Biochemist: The target is a PqqD family protein from Chloroflexota. Its site mixes hydrophobic side chains with charged ones, along an exposed strand and the helices beside it. How does a binder cover the greasy parts while satisfying the charges and backbone groups it takes away from water?

The target sequence is: MNNYPIIHPGLTWRLLDGEAVIVSPVTGEIRVLNQVGAEIWQMVANDFTFAQIVSAITKQYGLSAKEAESDLSNFLVDLEDRGLISWQK

The starting design, a 75-residue minibinder, is: MKVDFENMTLEQANEEIREVLKYVREVNKFPEQNPGKSPLYGIKERDAKPEKEIVEILIELLRLSAELEAEEAAQ

Computed backbone of the complex, before any changes:
Amino acid sequence: MNNYPIIHPGLTWRLLDGEAVIVSPVTGEIRVLNQVGAEIWQMVANDFTFAQIVSAITKQYGLSAKEAESDLSNFLVDLEDRGLISWQK
Amino acid sequence: MKVDFENMTLEQANEEIREVLKYVREVNKFPEQNPGKSPLYGIKERDAKPEKEIVEILIELLRLSAELEAEEAAQ
């Protein structure tokens, strides 16, 4: 089963100065992701699957697949808990 | 805050976004990011919930900046 994260369609966001600025017009919350988080966010915006993002971070940062999967999962769960992404099968 | 959206350049829009974020950071005390032991520890997001008017301005600036960047890329 190939899960992939989807940016919630109601958000307004942009990459600026290497960071991601994200605004929820429904809740009025503003969130800024640092450079690494913004890179991941951009992959999500480009319809990367979870497995594809894991592969990209493993290659870029020299992590084991297990480390990348755990860290990415924690990050994406946090984004989901805040209403910024959802999952598509 | 008074913003004239109709005559703004991409750089002006981006600078206004930076100014709004600076204001939000000062008023809402954006938490510092936690540097971590792995590359991913530093991706902590920060929450701020400023006044509705500030949020609306930021949304419009973000949309305008995206539109202007797309126009420049098409030229």
């Amino acid at each position: 089963m190939n899960n992939y994260p989807i940016i919630h369609p109601g958000l307004t966001w942009r990459l600026l100065d290497g960071e991601a600025v994200i605004v929820s017009p429904v809740t009025g919350e503003i969130r800024v992701l640092n450079q690494v988080g913004a890179e991941i966010w951009q992959m999500v915006a480009n319809d990367f699957t979870f497995a594809q993002i894991v592969s990209a971070i493993t290659k870029q940062y020299g992590l084991s697949a297990k480390e990348a999967e755990s860290d990415l999962s924690n990050f994406l769960v946090d984004l989901e808990d805040r209403g910024l992404i959802s999952w598509q099968k | 805050m008074k913003v004239d959206f109709e005559n703004m350049t991409l750089e002006q829009a981006n600078e206004e976004i930076r100014e709004v974020l600076k204001y939000v950071r000062e008023v809402n005390k954006f938490p510092e990011q936690n540097p971590g032991k792995s590359p991913l520890y530093g991706i902590k997001e920060r929450d701020a919930k400023p006044e509705k008017e500030i949020v609306e301005i930021l949304i419009e600036l973000l949309r305008l900046s995206a539109e202007l960047e797309a126009e420049e890329a098409a030229q």

Structural biologist: We can follow that question step by step, comparing each variant with the incumbent, the best design up to that point. Every structure and outcome here is a computer model's prediction about binding, and none is measured.

Biochemist: What happens with S65W, in the binder's second helix?

Structural biologist: It is predicted to be very harmful. The serine lies against target R14 and hydrogen bonds to it, whereas the tryptophan variant cannot be placed reliably on the target. The large ring probably lacks room there.

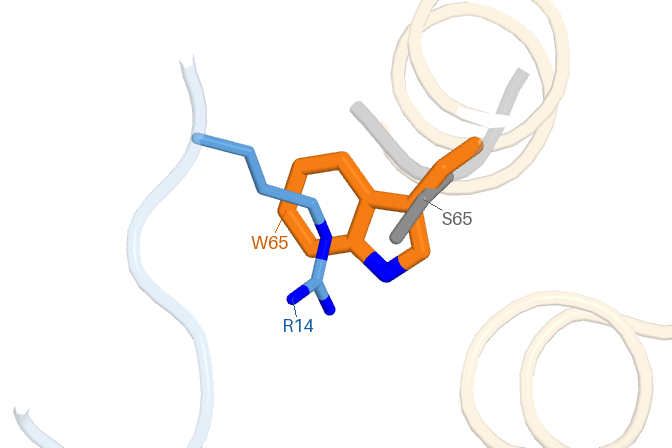
S65W beside target R14, with the old side chain gray, the new one orange and target residues blue. Here and below, any dashes link polar atoms that lie close in one sampled model; a bond that most other predictions lack is treated as absent in the text.

Biochemist: And L62W, a turn earlier in that helix?

Structural biologist: This too is predicted to be very harmful. The leucine nestles among target T12, R14 and V21. No dependable binding mode emerges with tryptophan, which suggests that this patch cannot take so much bulk.

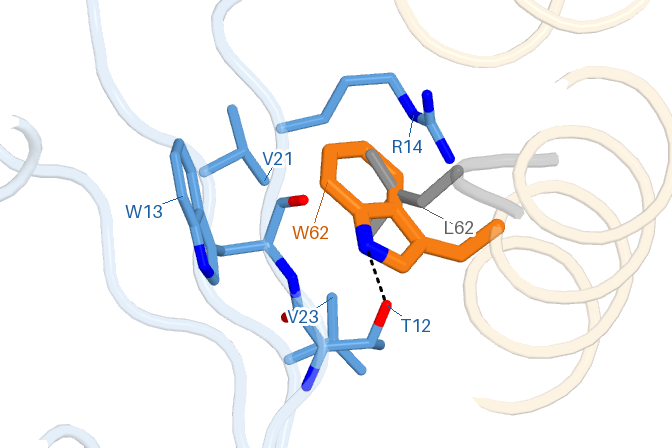
L62W with target T12, W13, R14, V21 and V23.

Biochemist: What about L58N, also in the second helix?

Structural biologist: The prediction is again very harmful. Leucine covers target V23 and I30, and the variant has no convincing docked arrangement. Asparagine is similar in size, but its amide would presumably give up water without finding partners on these hydrocarbon side chains.

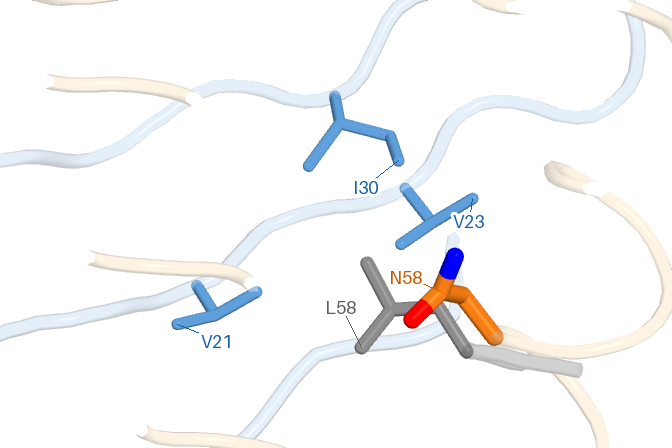
L58N with target V21, V23 and I30.

Biochemist: How does G42L+E45D+P50R+L58Y fare?

Structural biologist: Together they are predicted to be very harmful. In the incumbent, the binder's G42 backbone hydrogen bonds to target N34, its E45 pairs with target R31 and R82, and its P50 and L58 both touch target I30. The variant's placement is uncertain, and no single substitution can take the blame.

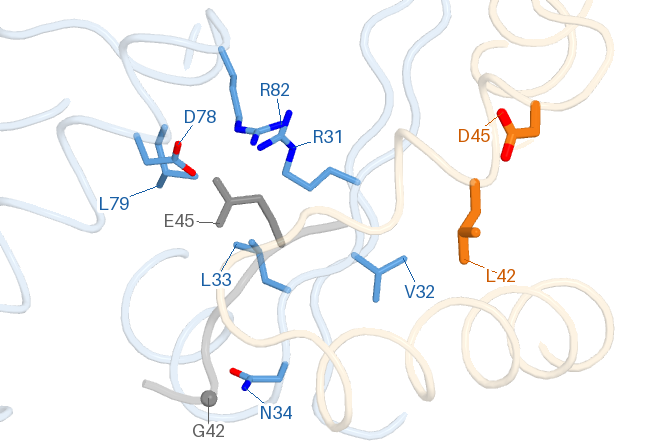
E45D and G42L laid onto the earlier design's pose, near target R31, N34, D78 and R82.

Biochemist: What does E45Q do in the binder's strand?

Structural biologist: It is predicted to be helpful, and it gives us a new incumbent. Glutamate forms salt bridges with target R31 and R82 but sits near the like charge of target D78. Neutral glutamine hydrogen bonds to both R31 and D78, and backbone hydrogen bonds appear from binder K44 to target N34 and from binder R46 to target V32. With binder D47 still pairing with both arginines, easing the repulsion may be worth the lost bridges.

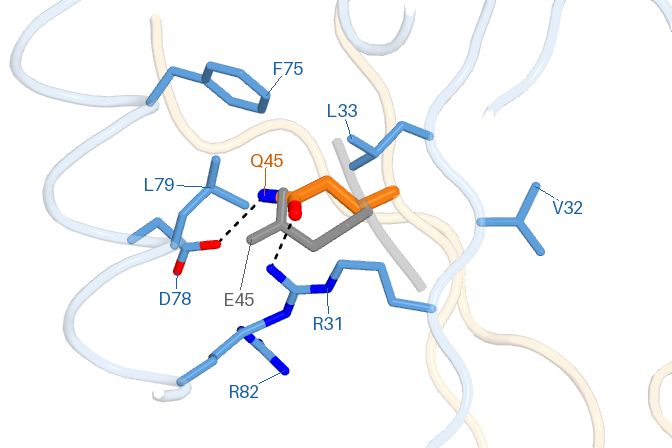
E45Q with target R31, L33, D78 and R82.

Biochemist: And I43T, in the loop before that strand?

Structural biologist: This step is predicted to be harmless but brings no gain, so it is not kept. Isoleucine touches target V36, G37 and F75, while threonine rests on target N34. Binder K44 loses its bonds to N34, and binder Q45 its bond to target R31. The contacts don't explain why these losses cost so little.

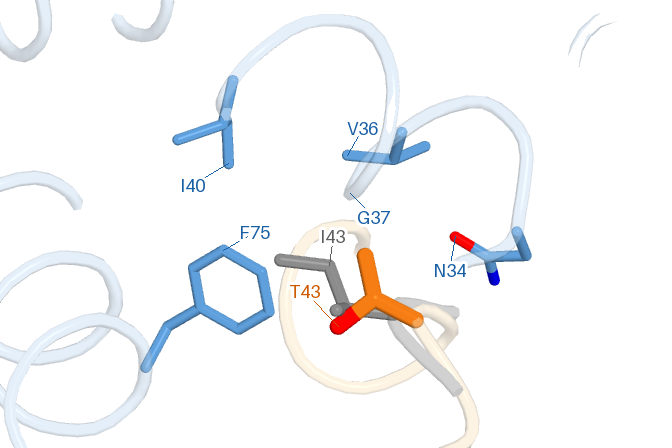
I43T with target N34, V36, G37 and F75.

Biochemist: Back in the second helix, what comes of L62F?

Structural biologist: Phenylalanine is predicted to be harmful. It keeps leucine's partners and adds target W13 and V23, but binder I59 leaves target T12, and hydrogen bonds to target N34 and R31 disappear. The ring may win its extra contact by displacing other parts of the binder.

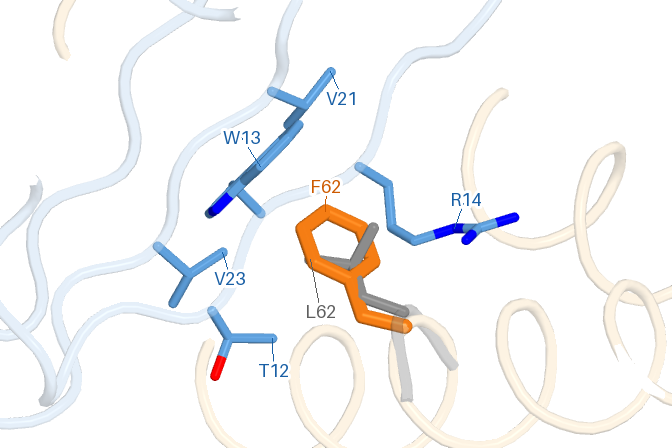
L62F with target T12, W13, R14, V21 and V23.

Biochemist: What about L62W now that the binder carries Q45?

Structural biologist: It is still predicted to be very harmful. Leucine's fit against target T12, R14 and V21 gives way to a complex too uncertain to interpret. The penalty grows from phenylalanine to tryptophan, consistent with a size limit.

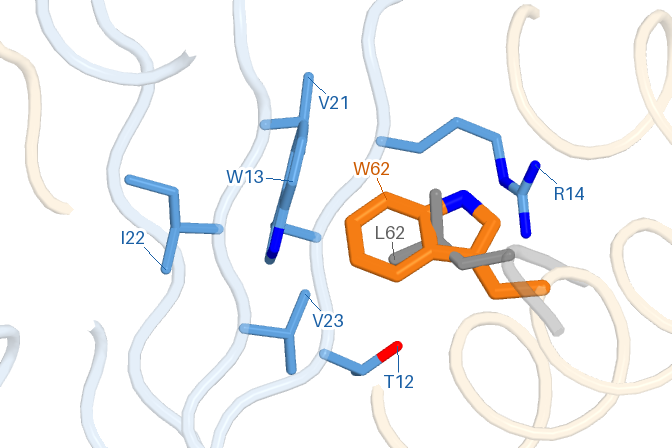
L62W with target T12, R14, V21, I22 and V23.

Biochemist: And the combination S38D+Q45F+A48E+L62P?

Structural biologist: That set is predicted to be very harmful, with no trustworthy bound structure. Binder S38 only grazes target D71, but binder Q45 bonds to target R31 and D78, and binder A48 pairs with the backbone of target I30. Proline could also distort the second helix where it meets the target, though these effects cannot be separated.

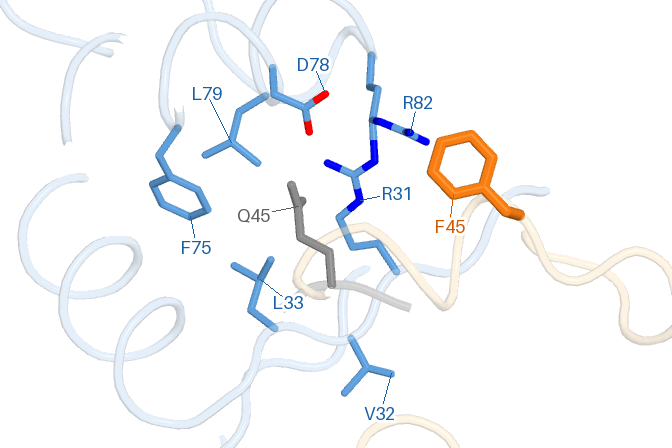
Q45F laid onto the earlier design's pose, near target R31, L33, D78 and R82.

Biochemist: How does Q45R do by itself?

Structural biologist: Arginine is predicted to be harmful. Glutamine's bonds to target R31 and D78 are replaced by a glancing contact with target V32, and the backbone bonds made by binder K44 and R46 are lost. Repulsion from target R31 and R82 is a plausible cause.

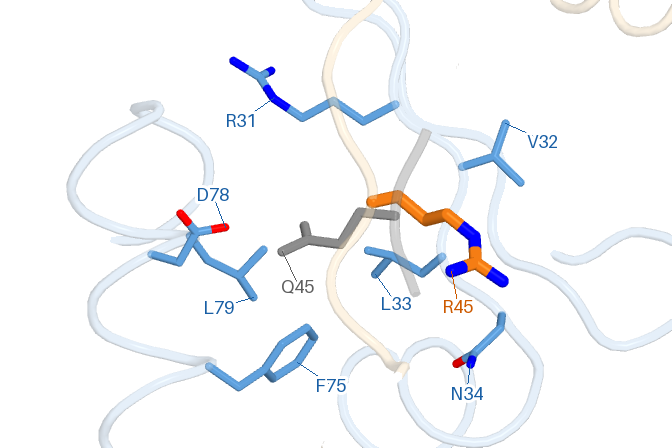
Q45R with target R31, V32, N34 and D78.

Biochemist: Over in the first helix, what about R18A?

Structural biologist: It is predicted to be harmful. The arginine lies on target L16 and forms a salt bridge with target D17, while alanine makes no lasting contact. Losing that pairing probably matters, although binder Q45 also loses its hydrogen bonds to the target.

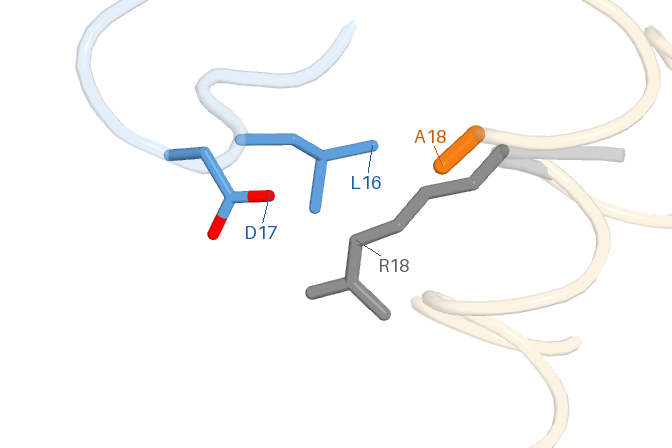
R18A with target L16 and D17.

Biochemist: What does A48I do at the end of the binder's strand?

Structural biologist: The substitution is predicted to be harmful. The backbone bond to target I30 survives, but the larger side chain adds no packing, and binder K44 loses its bonds to target N34. The bulk may shift how the strand sits.

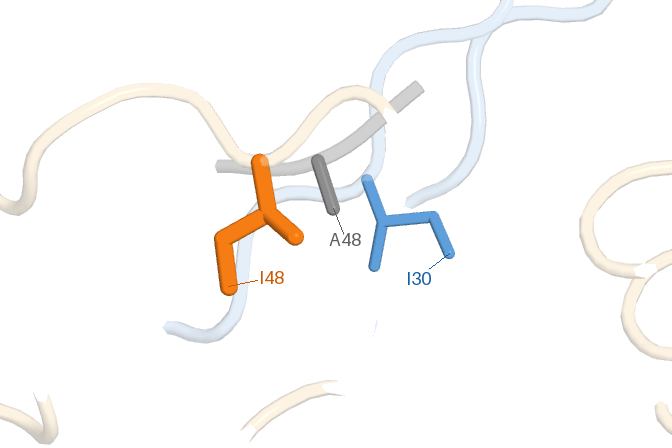
A48I beside target I30.

Biochemist: And the smaller A48V?

Structural biologist: Valine is also predicted to be harmful. It merely brushes target E29 and I30, without alanine's backbone bond to I30. Branched residues like these usually suit strands, so I suspect that the available space matters more here than strand preference.

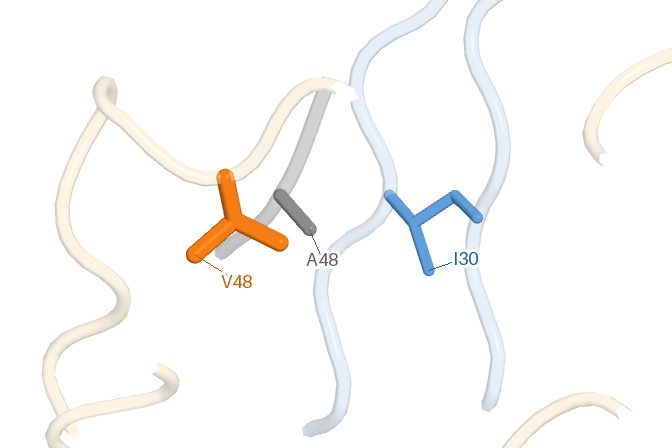
A48V beside target I30.

Biochemist: What happens with K49Q, in the loop just beyond?

Structural biologist: It is predicted to be harmful. Lysine rests against target E29, whereas glutamine hydrogen bonds to the backbone of target T27. A positive charge near E29 may be worth more than that bond, even without a modelled salt bridge.

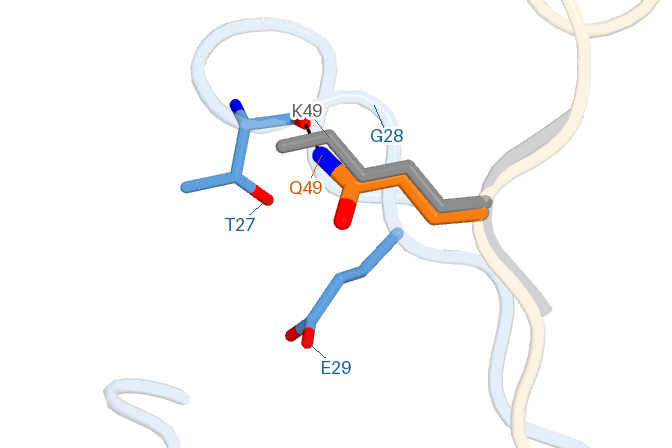
K49Q with target T27, G28 and E29.

Biochemist: And D47V, within the strand?

Structural biologist: This one is predicted to be helpful, and it joins E45Q in the incumbent. Aspartate forms salt bridges with target R31 and R82. Valine gives those up and lies against target E29 and R31, while binder I43 reaches target I40 and binder L62 reaches target V23. Valine favors strands and can cover the hydrocarbon stems of charged residues, which may outweigh salt bridges that must compete with water.

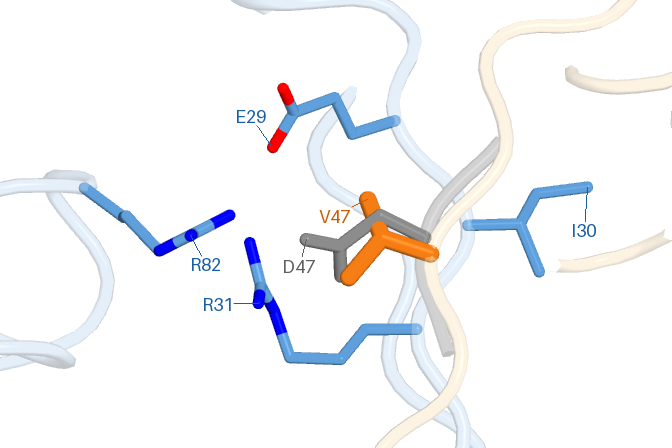
D47V with target E29, I30, R31 and R82.

Biochemist: What about F30L, in the loop after the first helix?

Structural biologist: It is predicted to be harmless, with essentially no change, and the incumbent stays. Phenylalanine touches target I30 and V32, while leucine has no consistent partner. That contact seems to contribute little.

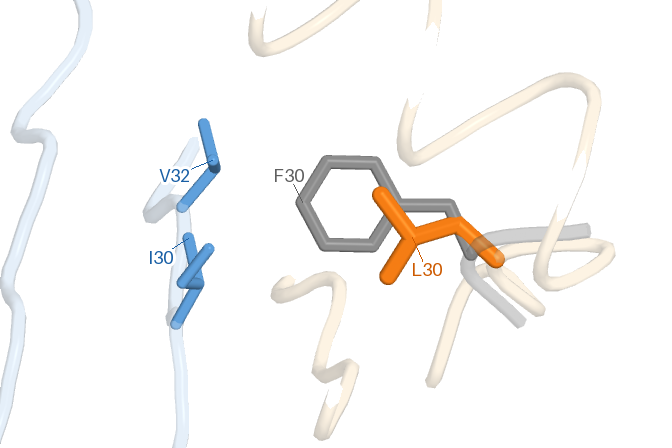
F30L with target I30 and V32.

Biochemist: How does K29G+P35L+Y41K+Q45E turn out?

Structural biologist: The combination is predicted to be helpful, and all four are carried forward. In the binder's long loop, L35 keeps proline's contact with target F75 and adds target R82. Binder S38 also meets F75, and the backbone of binder K37 bonds to target D78. Binder positions 29 and 41 have no persistent target contact before or after. The restored E45 trades glutamine's hydrogen bonds for salt bridges with target R31 and R82. Perhaps glutamate suits better once binder D47 no longer shares those arginines, but this step isolates none of the substitutions.

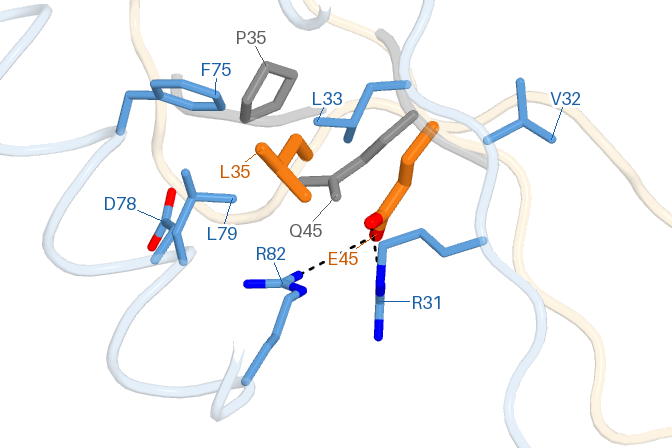
Q45E and P35L with target R31, F75, D78 and R82.

Biochemist: And F30S+K37Y+I43T+E45F?

Structural biologist: These are predicted to be very harmful as a group. Binder position 30 loses target I30 and V32, position 37 loses its bond to target D78, and position 43 keeps only target F75. Binder F45 lies against target R31, L33 and R82 but cannot form salt bridges. I43T alone is tolerated in an earlier incumbent, so the other substitutions or the accumulated losses may be responsible.

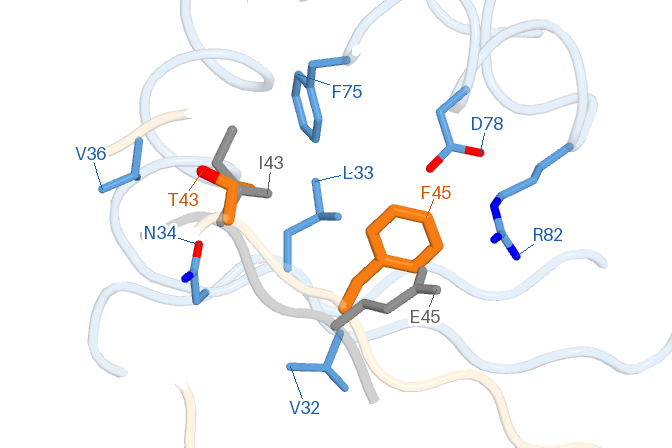
E45F and I43T with target L33, V36, F75 and R82.

Biochemist: What does L58Y do on its own?

Structural biologist: Tyrosine is predicted to be harmful. Leucine touches target V23 and I30, whereas tyrosine retains only I30. Binder L21 and F30 lose contacts too, although binder V24 gains some. Taken with L58N, this suggests a preference for a medium-sized, nonpolar side chain.

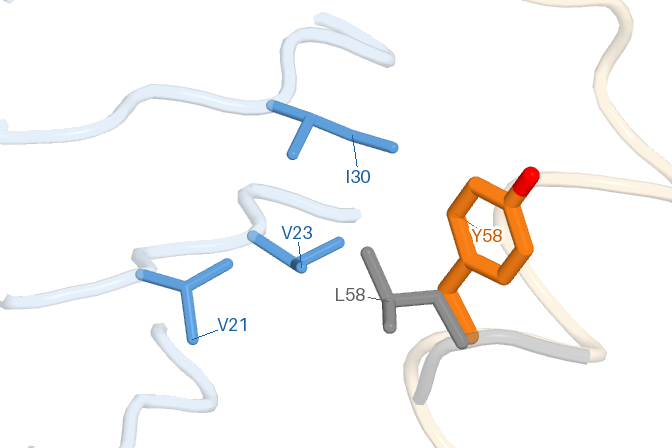
L58Y with target V21, V23 and I30.

Biochemist: Which design comes out best overall?

Structural biologist: The one carrying K29G+P35L+Y41K+D47V, with position 45 back at its original glutamate. Its predicted binding is far better than that of the starting design, and its interface is modelled with confidence.

Its sequence is: MKVDFENMTLEQANEEIREVLKYVREVNGFPEQNLGKSPLKGIKERVAKPEKEIVEILIELLRLSAELEAEEAAQ

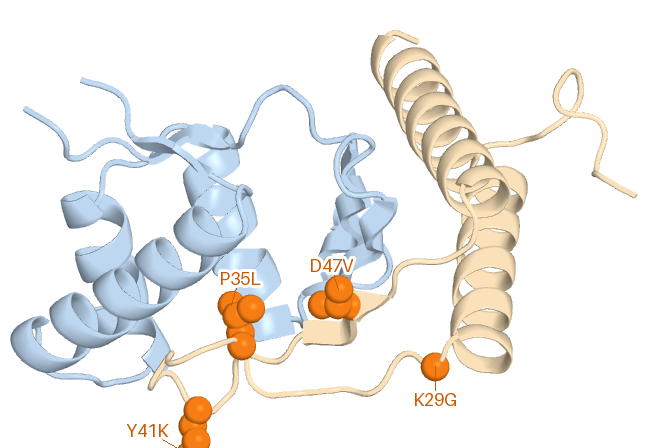
The whole final complex, with the target pale blue, the binder pale orange and side chains that differ from the start as orange spheres.

Biochemist: So what does this target want from a binder?

Structural biologist: The predictions favor a short strand and adjoining loop in which binder positions 44, 46 and 48 pair with the backbone of target N34, V32 and I30. Along that stretch they prefer valine to aspartate at 47, a small alanine at 48 and lysine at 49. Position 45 suits a polar partner for target R31: glutamine alongside binder D47, or glutamate in the best design.

On the binder's helices, they favor leucines at 58 and 62 over target V21, V23 and I30, a small serine at 65 beside target R14, and arginine at 18 opposite target D17. Leucine at binder position 35 meets target F75 and R82, though its support comes only from a combined step. Binder positions 30 and 43 each tolerate the single substitution tried.

The predictions argue against aromatic rings at binder positions 58, 62 and 65, asparagine at 58, branched side chains at 48 and arginine at 45. An added contact or salt bridge is no guarantee of improvement, so judge each side chain by how the whole modelled interface responds.